# Antibody Fv designs against UPF0102 protein COU91_01690

The target was UPF0102 protein COU91_01690, from unclassified Candidatus Saccharibacteria.

Target sequence: MKTTARGNQAETAVAQQLAHEGYEIIAQNWKTSRCEIDVVARKRGIVYFVEVKYRGSMAQGTGLDYITPSKLRRLHFSARVWNQHHGWEGDWRILAAAVTTDGQDYIVQEIIELE

Starting Fv, with the heavy chain (HC) and light chain (LC) each numbered sequentially: VH: QVQLQESGPGLVKPSETLSLTCTVSGGYEEIQRSRWGWIRQPPGKGLEWIGSIYYTGSSYYNPSLKSRVTISVDTSKNQFSLKMNSMTAADTAVYYCAREQFILRVTGPNQSSNLLAYWGQGTLVTVSS VL: QSALTQPPSVSGAPGQRVAISCTGSSAFSGGGMQVHWYQQLPRTAPKLLIYGNSDRASGVPDRFSGSQSGTSASLVITGLQPEDEADYFCQSYDSSQNELVFGTGTKVTVL

Predicted structure:
Amino acid sequence: MKTTARGNQAETAVAQQLAHEGYEIIAQNWKTSRCEIDVVARKRGIVYFVEVKYRGSMAQGTGLDYITPSKLRRLHFSARVWNQHHGWEGDWRILAAAVTTDGQDYIVQEIIELE
Amino acid sequence: QVQLQESGPGLVKPSETLSLTCTVSGGYEEIQRSRWGWIRQPPGKGLEWIGSIYYTGSSYYNPSLKSRVTISVDTSKNQFSLKMNSMTAADTAVYYCAREQFILRVTGPNQSSNLLAYWGQGTLVTVSS
Amino acid sequence: QSALTQPPSVSGAPGQRVAISCTGSSAFSGGGMQVHWYQQLPRTAPKLLIYGNSDRASGVPDRFSGSQSGTSASLVITGLQPEDEADYFCQSYDSSQNELVFGTGTKVTVL
Repeated sequence: MKTTARGNQAETAVAQQLAHEGYEIIAQNWKTSRCEIDVVARKRGIVYFVEVKYRGSMAQGTGLDYITPSKLRRLHFSARVWNQHHGWEGDWRILAAAVTTDGQDYIVQEIIELE
Repeated sequence: QVQLQESGPGLVKPSETLSLTCTVSGGYEEIQRSRWGWIRQPPGKGLEWIGSIYYTGSSYYNPSLKSRVTISVDTSKNQFSLKMNSMTAADTAVYYCAREQFILRVTGPNQSSNLLAYWGQGTLVTVSS
Repeated sequence: QSALTQPPSVSGAPGQRVAISCTGSSAFSGGGMQVHWYQQLPRTAPKLLIYGNSDRASGVPDRFSGSQSGTSASLVITGLQPEDEADYFCQSYDSSQNELVFGTGTKVTVL
């Protein structure tokens, strides 16, 4: 899913919204053998690790209900791997973004901060 | 569902400052990481975008109004606000707050836009001596 | 300057087809124009009707359709109903300036 054209465009929509807000987009679809991060952004000395989920435009619910405790632990692990690879010792946060799409239009429905 | 409600005075004297507040409720986080806008509509006329602000405080303004408009956000109160200086009779209008959503369209060159899916009910502001 | 022009009014009998144009300046040419449409019933806030030129918002009947070509967009209402009597606004976005731009508005009258 995350390597499909739709997954890539959903990540791009979120990255572009963040860029218009003044974030620096550091990476999109960052991967190692053990983890992946959909978008990495920075603003005012804080690095943001963004998990992007997309659904069809007829889907019900918020689209962020899938963030389980185990998923959050994996996101934290991925953030720490990125920090180690890049020598980042500053503040960092995790965001979750919900996108809906019909394959042509990608609407960012919400972006929330996770703990 | 996200809900927006404008509040503030309905009457402002010429040359004084308008101050309006939009209170955001509902949704996963009440004042979400989105772009939040102010739009006005003079009676019987069209819609005019005033300006917008992101959750993080980055703001953008209609160039024709920029010199006298300030928009701010207070995340602790789930509010964003409009201040407009030097009000005149021409500024009499219904003022709306709204939540913007980012949209990327992938036909041909990728195209980005913002749309307005959620609107407050509007508040009439009259400028009279 | 960025401007979107609409006819001030259109009218039709119940069951007829009406079309509303939305014409942008050359700043929107070259396929960069993405138009959204809002319906505003009397004394209410605008409501999103069509987005991304042609996609209907949730709950919008299929008698509403949109299209775009060049610097112009169109909203078409087929099978016109009395409840369609409202003001209609197009809206676009200048991403280089981060500015919203509204059309001048069209009053639809059902005869």

All structures and binding outcomes here came from computational prediction, and none was measured.

## Round 1: HC R105->L

The CDR-H3 substitution HC R105->L ranked far worse than the starting design, which remained the parent. The arginine had rested against target Q104 and D105. With leucine, the Fv adopted a different pose in which this residue only grazed target P69. A long, positive side chain probably suited that polar, acidic patch better than a short hydrocarbon.

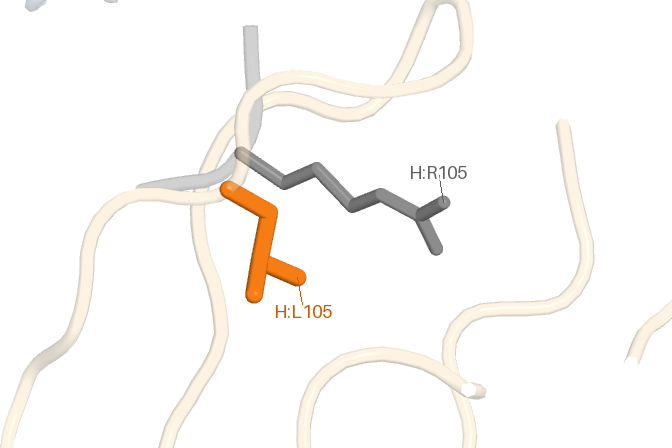
HC R105->L, with the old binder laid onto the new pose, the old side chain gray and the new one orange; target residues, blue in close-ups, are too distant to be drawn here. Only one of the repeated predictions is pictured each time, with dashes for its possible hydrogen bonds; the text counts only contacts that most of the models share.

## Round 2: HC Y55->N/F102->L/R105->K

HC Y55->N/F102->L/R105->K was predicted to bind far worse and was discarded. The variant could not be placed reliably on the target. In the parent, HC Y55 of CDR-H2 only brushed target E21, whereas HC F102 of CDR-H3 nestled among target A13, Q16, Q17, H20 and V108. Losing that ring was a plausible cause, but its effect could not be separated from those of the asparagine and the charge-preserving lysine.

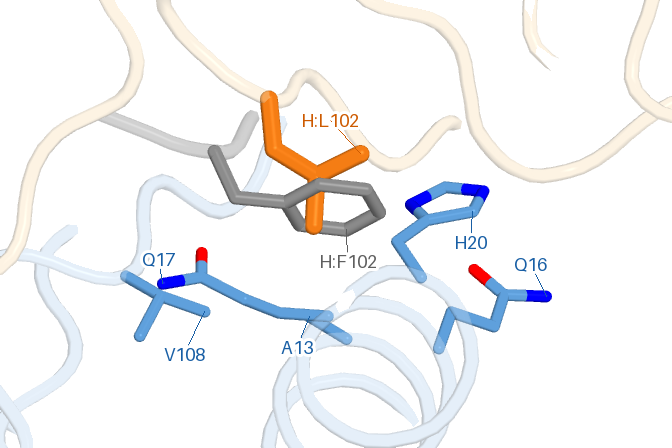
HC F102->L with target A13, Q16, Q17, H20 and V108.

## Round 3: HC F102->I

On its own, HC F102->I came out far behind in the prediction, with no dependable binding mode, so phenylalanine stayed. Its ring had lain against the target's helix while its backbone hydrogen-bonded to the strand at target V108. Isoleucine is also hydrophobic, so hydrophobicity alone seemed insufficient. The site probably needed the size and flat face of the ring.

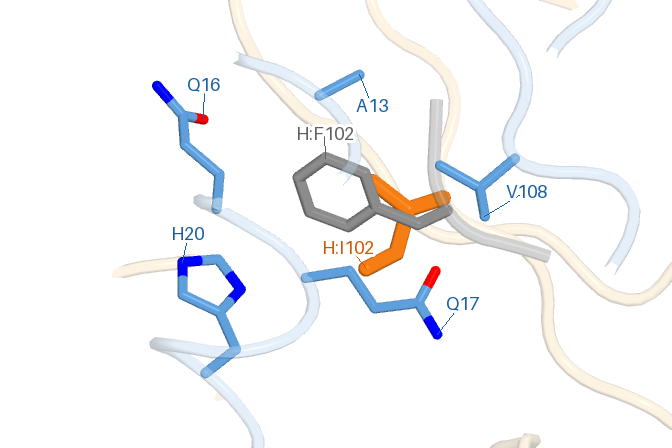
HC F102->I laid onto the parent's pose, with target A13, Q16, Q17, H20 and V108.

## Round 4: HC T56->R

HC T56->R, in CDR-H2, was expected to reduce affinity and was dropped. Threonine had hydrogen-bonded to target E21 and K43 and fitted against target E21 and Y23. Arginine made only a backbone hydrogen bond to target K43, and neighboring HC S58 lost its bonds to target E21 and K43. A bulky cation beside a target lysine probably disturbed a network built on small hydroxyl groups.

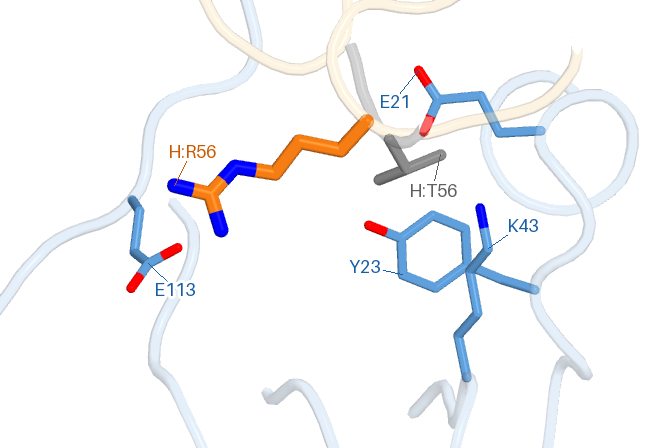
HC T56->R with target E21, Y23, K43 and E113.

## Round 5: HC Y60->S

Shortening a CDR-H2 side chain with HC Y60->S ranked worse, leaving the parent unchanged. Tyrosine had reached the backbone of target H20 with a hydrogen bond. Serine made no lasting contact, and HC T56 also lost its hold on target E21. The hydroxyl apparently needed the ring to carry it far enough.

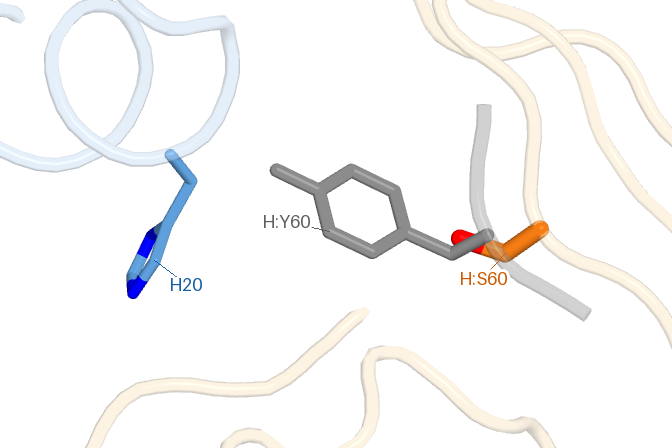
HC Y60->S with target H20.

## Round 6: HC E29->Y/Y54->S/S58->G

Together, HC E29->Y/Y54->S/S58->G were expected to hurt, and none was kept. In CDR-H1, HC Y29 lacked the glutamate's contact with target I112. In CDR-H2, HC S54 only skimmed target E21, where tyrosine had covered target H20 and E21, and HC G58 gave up the serine's hydrogen bonds. HC T56 let go of target E21 too. A new salt bridge from HC R35 to target E21 and a contact between HC Y55 and target Y23 apparently did not compensate.

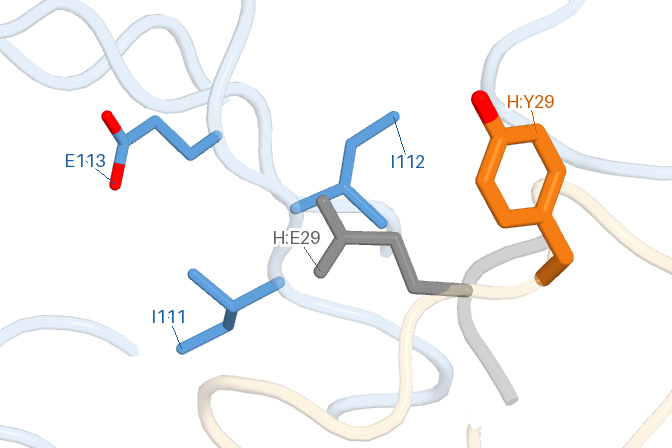
HC E29->Y with target I111, I112 and E113.

## Round 7: HC Y28->W

The CDR-H1 substitution HC Y28->W came out behind the parent in the prediction and was set aside. Tryptophan retained the tyrosine's contact with target I112 and spread onto target T62, L64 and E110. In CDR-H2, however, HC T56 and S58 lost contacts with target E21. The larger ring may have shifted the Fv, gaining surface locally at the expense of hydrogen bonds elsewhere.

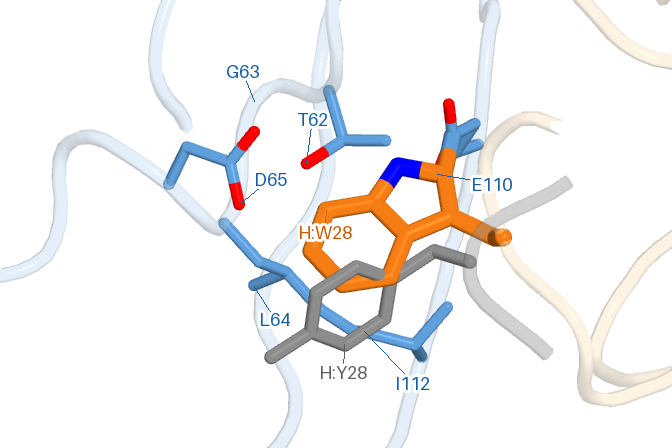
HC Y28->W with target T62, G63, L64, D65, E110 and I112.

## Round 8: LC D55->K

Reversing a CDR-L2 charge with LC D55->K was predicted to bind better, and this variant became the parent. The aspartate had sat close to target D102 and D105, which share its negative charge. Lysine formed salt bridges with both and a hydrogen bond to target Q104. The gain most likely came from turning repulsion into attraction.

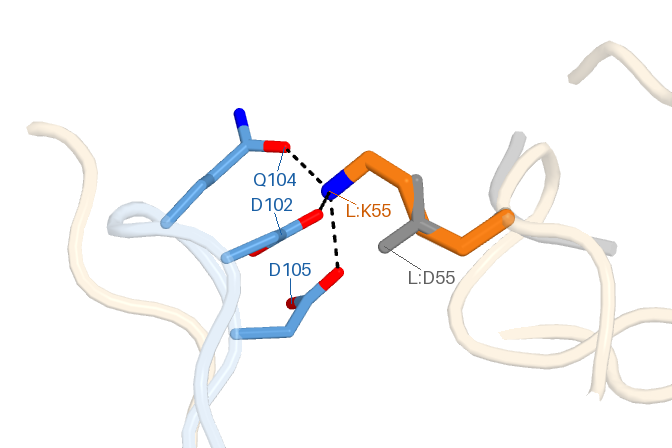
LC D55->K with target D102, Q104 and D105.

## Round 9: HC R35->H/LC G52->K/LC S58->Y

HC R35->H/LC G52->K/LC S58->Y ranked far worse than the new parent and was not carried forward. No trustworthy complex emerged. In the parent, HC R35 of CDR-H1 formed a salt bridge with target E21, which a shorter, mostly neutral histidine would struggle to replace. In CDR-L2, LC G52 lay just within reach of target D105, and LC S58 had no stable contact. Lost charge pairing or crowding at the former glycine could have contributed, but neither was isolated.

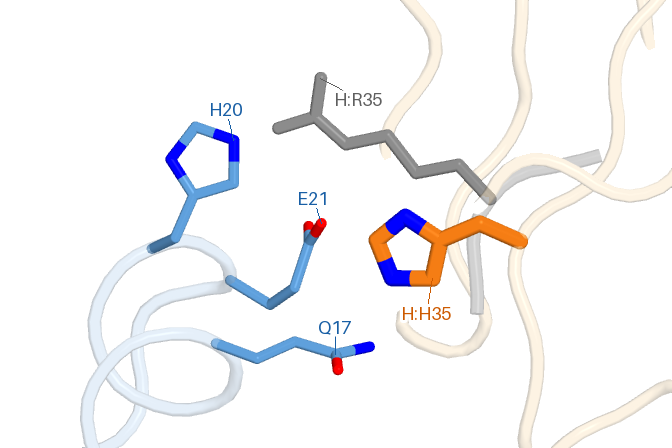
HC R35->H laid onto the parent's pose, with target Q17, H20 and E21.

## Round 10: HC Q32->F/F102->T/N110->L

The prediction put HC Q32->F/F102->T/N110->L far behind, without a reliable placement, and the parent stood. HC Q32 of CDR-H1 had leaned on target E110, and HC N110 of CDR-H3 had lightly touched target T12 and Q16. Both became hydrophobic beside polar partners, while HC F102 lost its ring. Round 3 suggested that the last change could have been enough, though the others may have added to the damage.

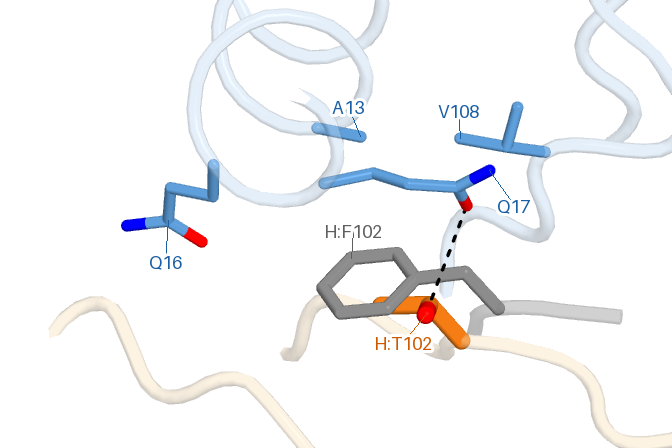
HC F102->T with target A13, Q16, Q17 and V108.

## Round 11: HC V106->F

HC V106->F left predicted binding about the same and was not adopted. Like valine, phenylalanine at this CDR-H3 position contacted target Q9 and Y106 and kept the backbone hydrogen bond with target Q104. It also reached target T12, to no evident benefit. The backbone pairing may have mattered more here than side-chain size.

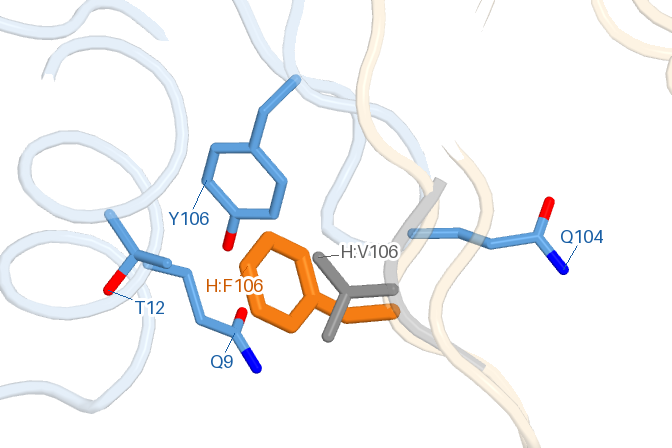
HC V106->F with target Q9, T12, Q104 and Y106.

## Round 12: HC R35->I

Affinity was expected to fall with HC R35->I, so arginine was retained. Isoleucine lost the packing and salt bridge with target E21 and made only a glancing contact with target Q17. Nearby HC R33 also lost its hydrogen bond to target Y23 and its contact with target L95. This single substitution suggested that position 35 of the HC needed a long, charged side chain.

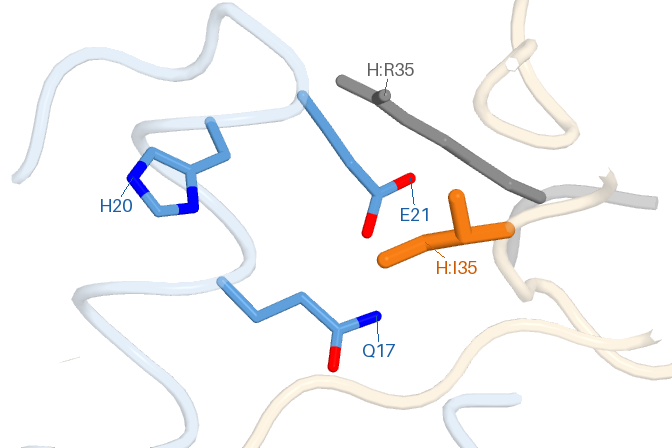
HC R35->I with target Q17, H20 and E21.

## Round 13: HC A117->Q

HC A117->Q, in CDR-H3, ranked about level with the parent and was not kept. A marginal contact with target Q60 gave way to an equally marginal one with target Q109, and LC Y51 lost touch with target M58. The position seemed to contribute little with either side chain.

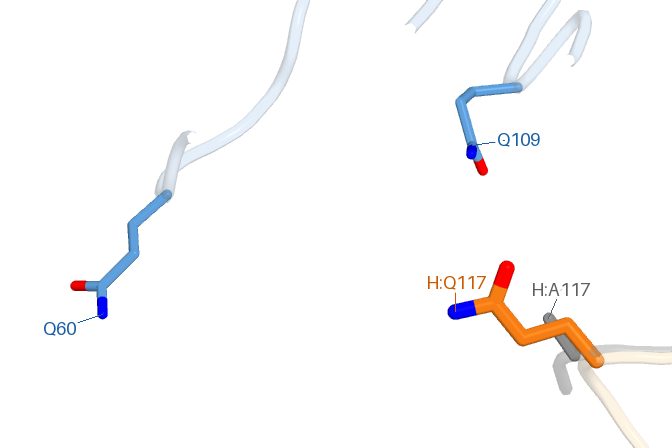
HC A117->Q with target Q60 and Q109.

## Round 14: HC Y28->F/HC R35->K/LC Y51->V

HC Y28->F/HC R35->K/LC Y51->V was expected to hurt greatly and was rejected. HC F28 stayed against target L64 and I112 and added target E110. Without a hydroxyl, though, it lost the hydrogen bonds that tyrosine made in this parent to the backbone of target L64 and D65. HC K35 kept the positive charge but not the bridge to target E21, hinting that arginine's reach and shape mattered too. In the framework, LC V51 scarcely met target I107, where tyrosine had covered target M58 and I107. The blame could not be apportioned.

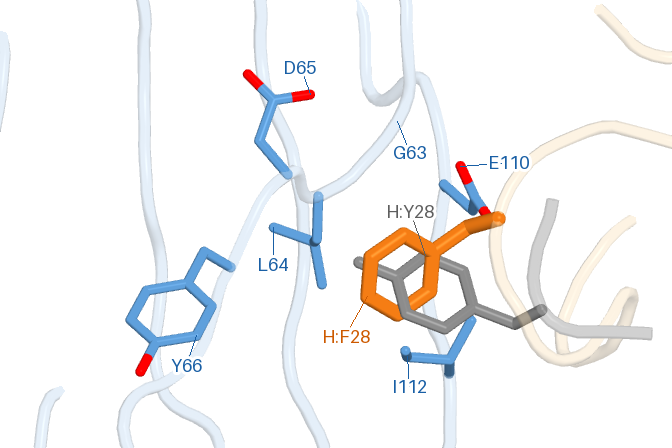
HC Y28->F with target G63, L64, D65, Y66, E110 and I112.

## Round 15: HC E29->S/Q32->S/G57->D

HC E29->S/Q32->S/G57->D was expected to enhance affinity, and all three substitutions passed into the new parent. In CDR-H1, neither HC E29 nor its serine replacement held a steady contact, and HC S32 met target E110 as glutamine had. In CDR-H2, HC D57 formed salt bridges with target K43 and R44, where glycine had made no lasting contact. Elsewhere, HC R99 gained a salt bridge with target E110, while hydrogen bonds from HC R33 to target Y23 and from HC Q101 to target Q109 disappeared. The new charge pairs were a plausible source of the gain, but no substitution was tested alone.

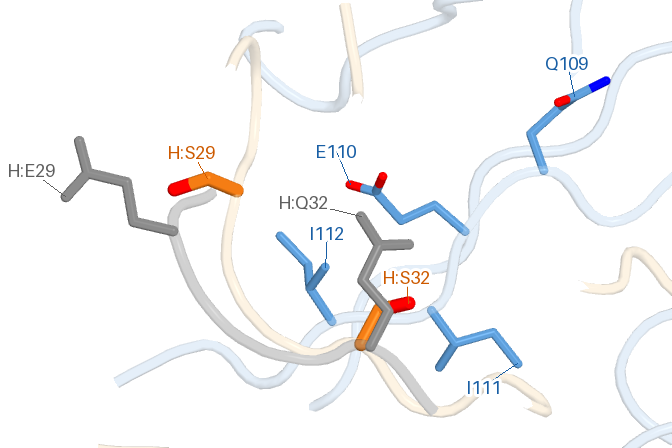
HC Q32->S and HC E29->S with target Q109, E110, I111 and I112.

## Round 16: HC R33->F/F102->T/I103->K

With HC R33->F/F102->T/I103->K, predicted binding was far worse, and the parent was kept. The variant had no credible docked arrangement. HC R33 of CDR-H1 had lain along target L95 and I111 and formed a salt bridge with target E113, which phenylalanine cannot do. In CDR-H3, HC I103 had rested on target D105 and I107, and HC F102 again lost its ring. Any of these changes could have contributed.

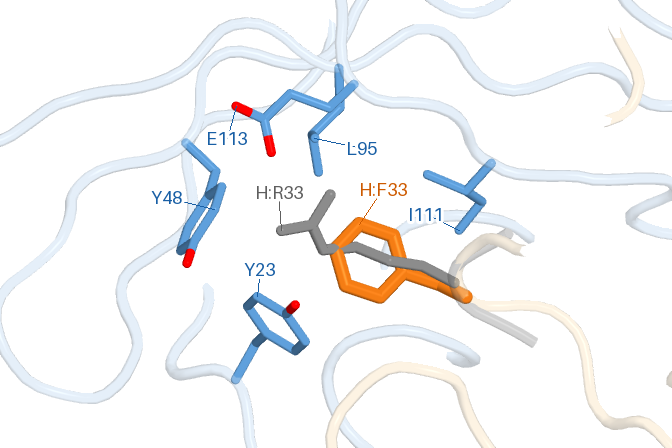
HC R33->F with target Y23, Y48, L95, I111 and E113.

## The resulting design

The best design was the round 15 variant, carrying LC D55->K and HC E29->S/Q32->S/G57->D. It ranked far better than the start, and its interface was predicted with confidence.

Final sequence: VH: QVQLQESGPGLVKPSETLSLTCTVSGGYSEISRSRWGWIRQPPGKGLEWIGSIYYTDSSYYNPSLKSRVTISVDTSKNQFSLKMNSMTAADTAVYYCAREQFILRVTGPNQSSNLLAYWGQGTLVTVSS VL: QSALTQPPSVSGAPGQRVAISCTGSSAFSGGGMQVHWYQQLPRTAPKLLIYGNSKRASGVPDRFSGSQSGTSASLVITGLQPEDEADYFCQSYDSSQNELVFGTGTKVTVL

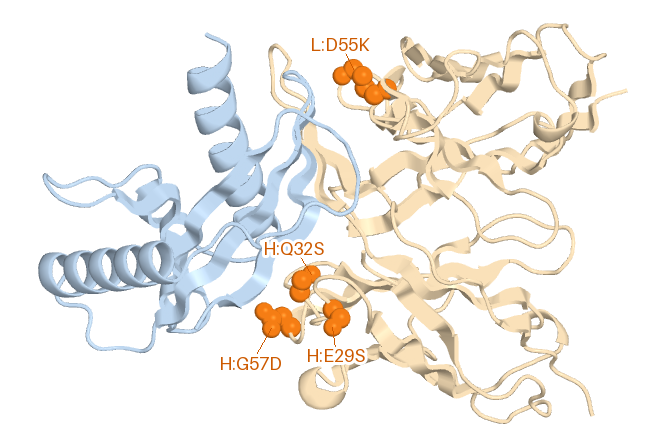
The whole final complex, with the target pale blue, the binder pale orange and side chains that differ from the start as orange spheres.

## What the predictions favored

The predictions favored a CDR-H3 paired with the target's strand, through backbone hydrogen bonds from HC F102, L104 and V106 to target V108, Y106 and Q104. The ring of HC F102 against target A13, Q16 and Q17 appeared central, since every variant lacking it ranked far worse. HC Q101, HC I103 and LC Y51 covered target I107. HC V106 tolerated a larger hydrophobic residue without gain.

Around this core, complementary charges were preferred. The acidic loop and strand at target D102 and D105 suited LC K55 and HC R105. Target E21, E110 and E113 paired with HC R35, R99 and R33, respectively, and target K43 and R44 paired with HC D57. Tyrosine was the favored residue among those tried at HC 28, against target I112, and at HC 60, near target H20 and E21.

The predictions argued against an acid at LC 55, leucine at HC 105, replacing the arginine at HC 35, and a bulky cation at HC 56. Extra bulk was no dependable route to better predicted binding: the larger rings at HC 28 and HC 106 touched more of the target, yet neither ranked better.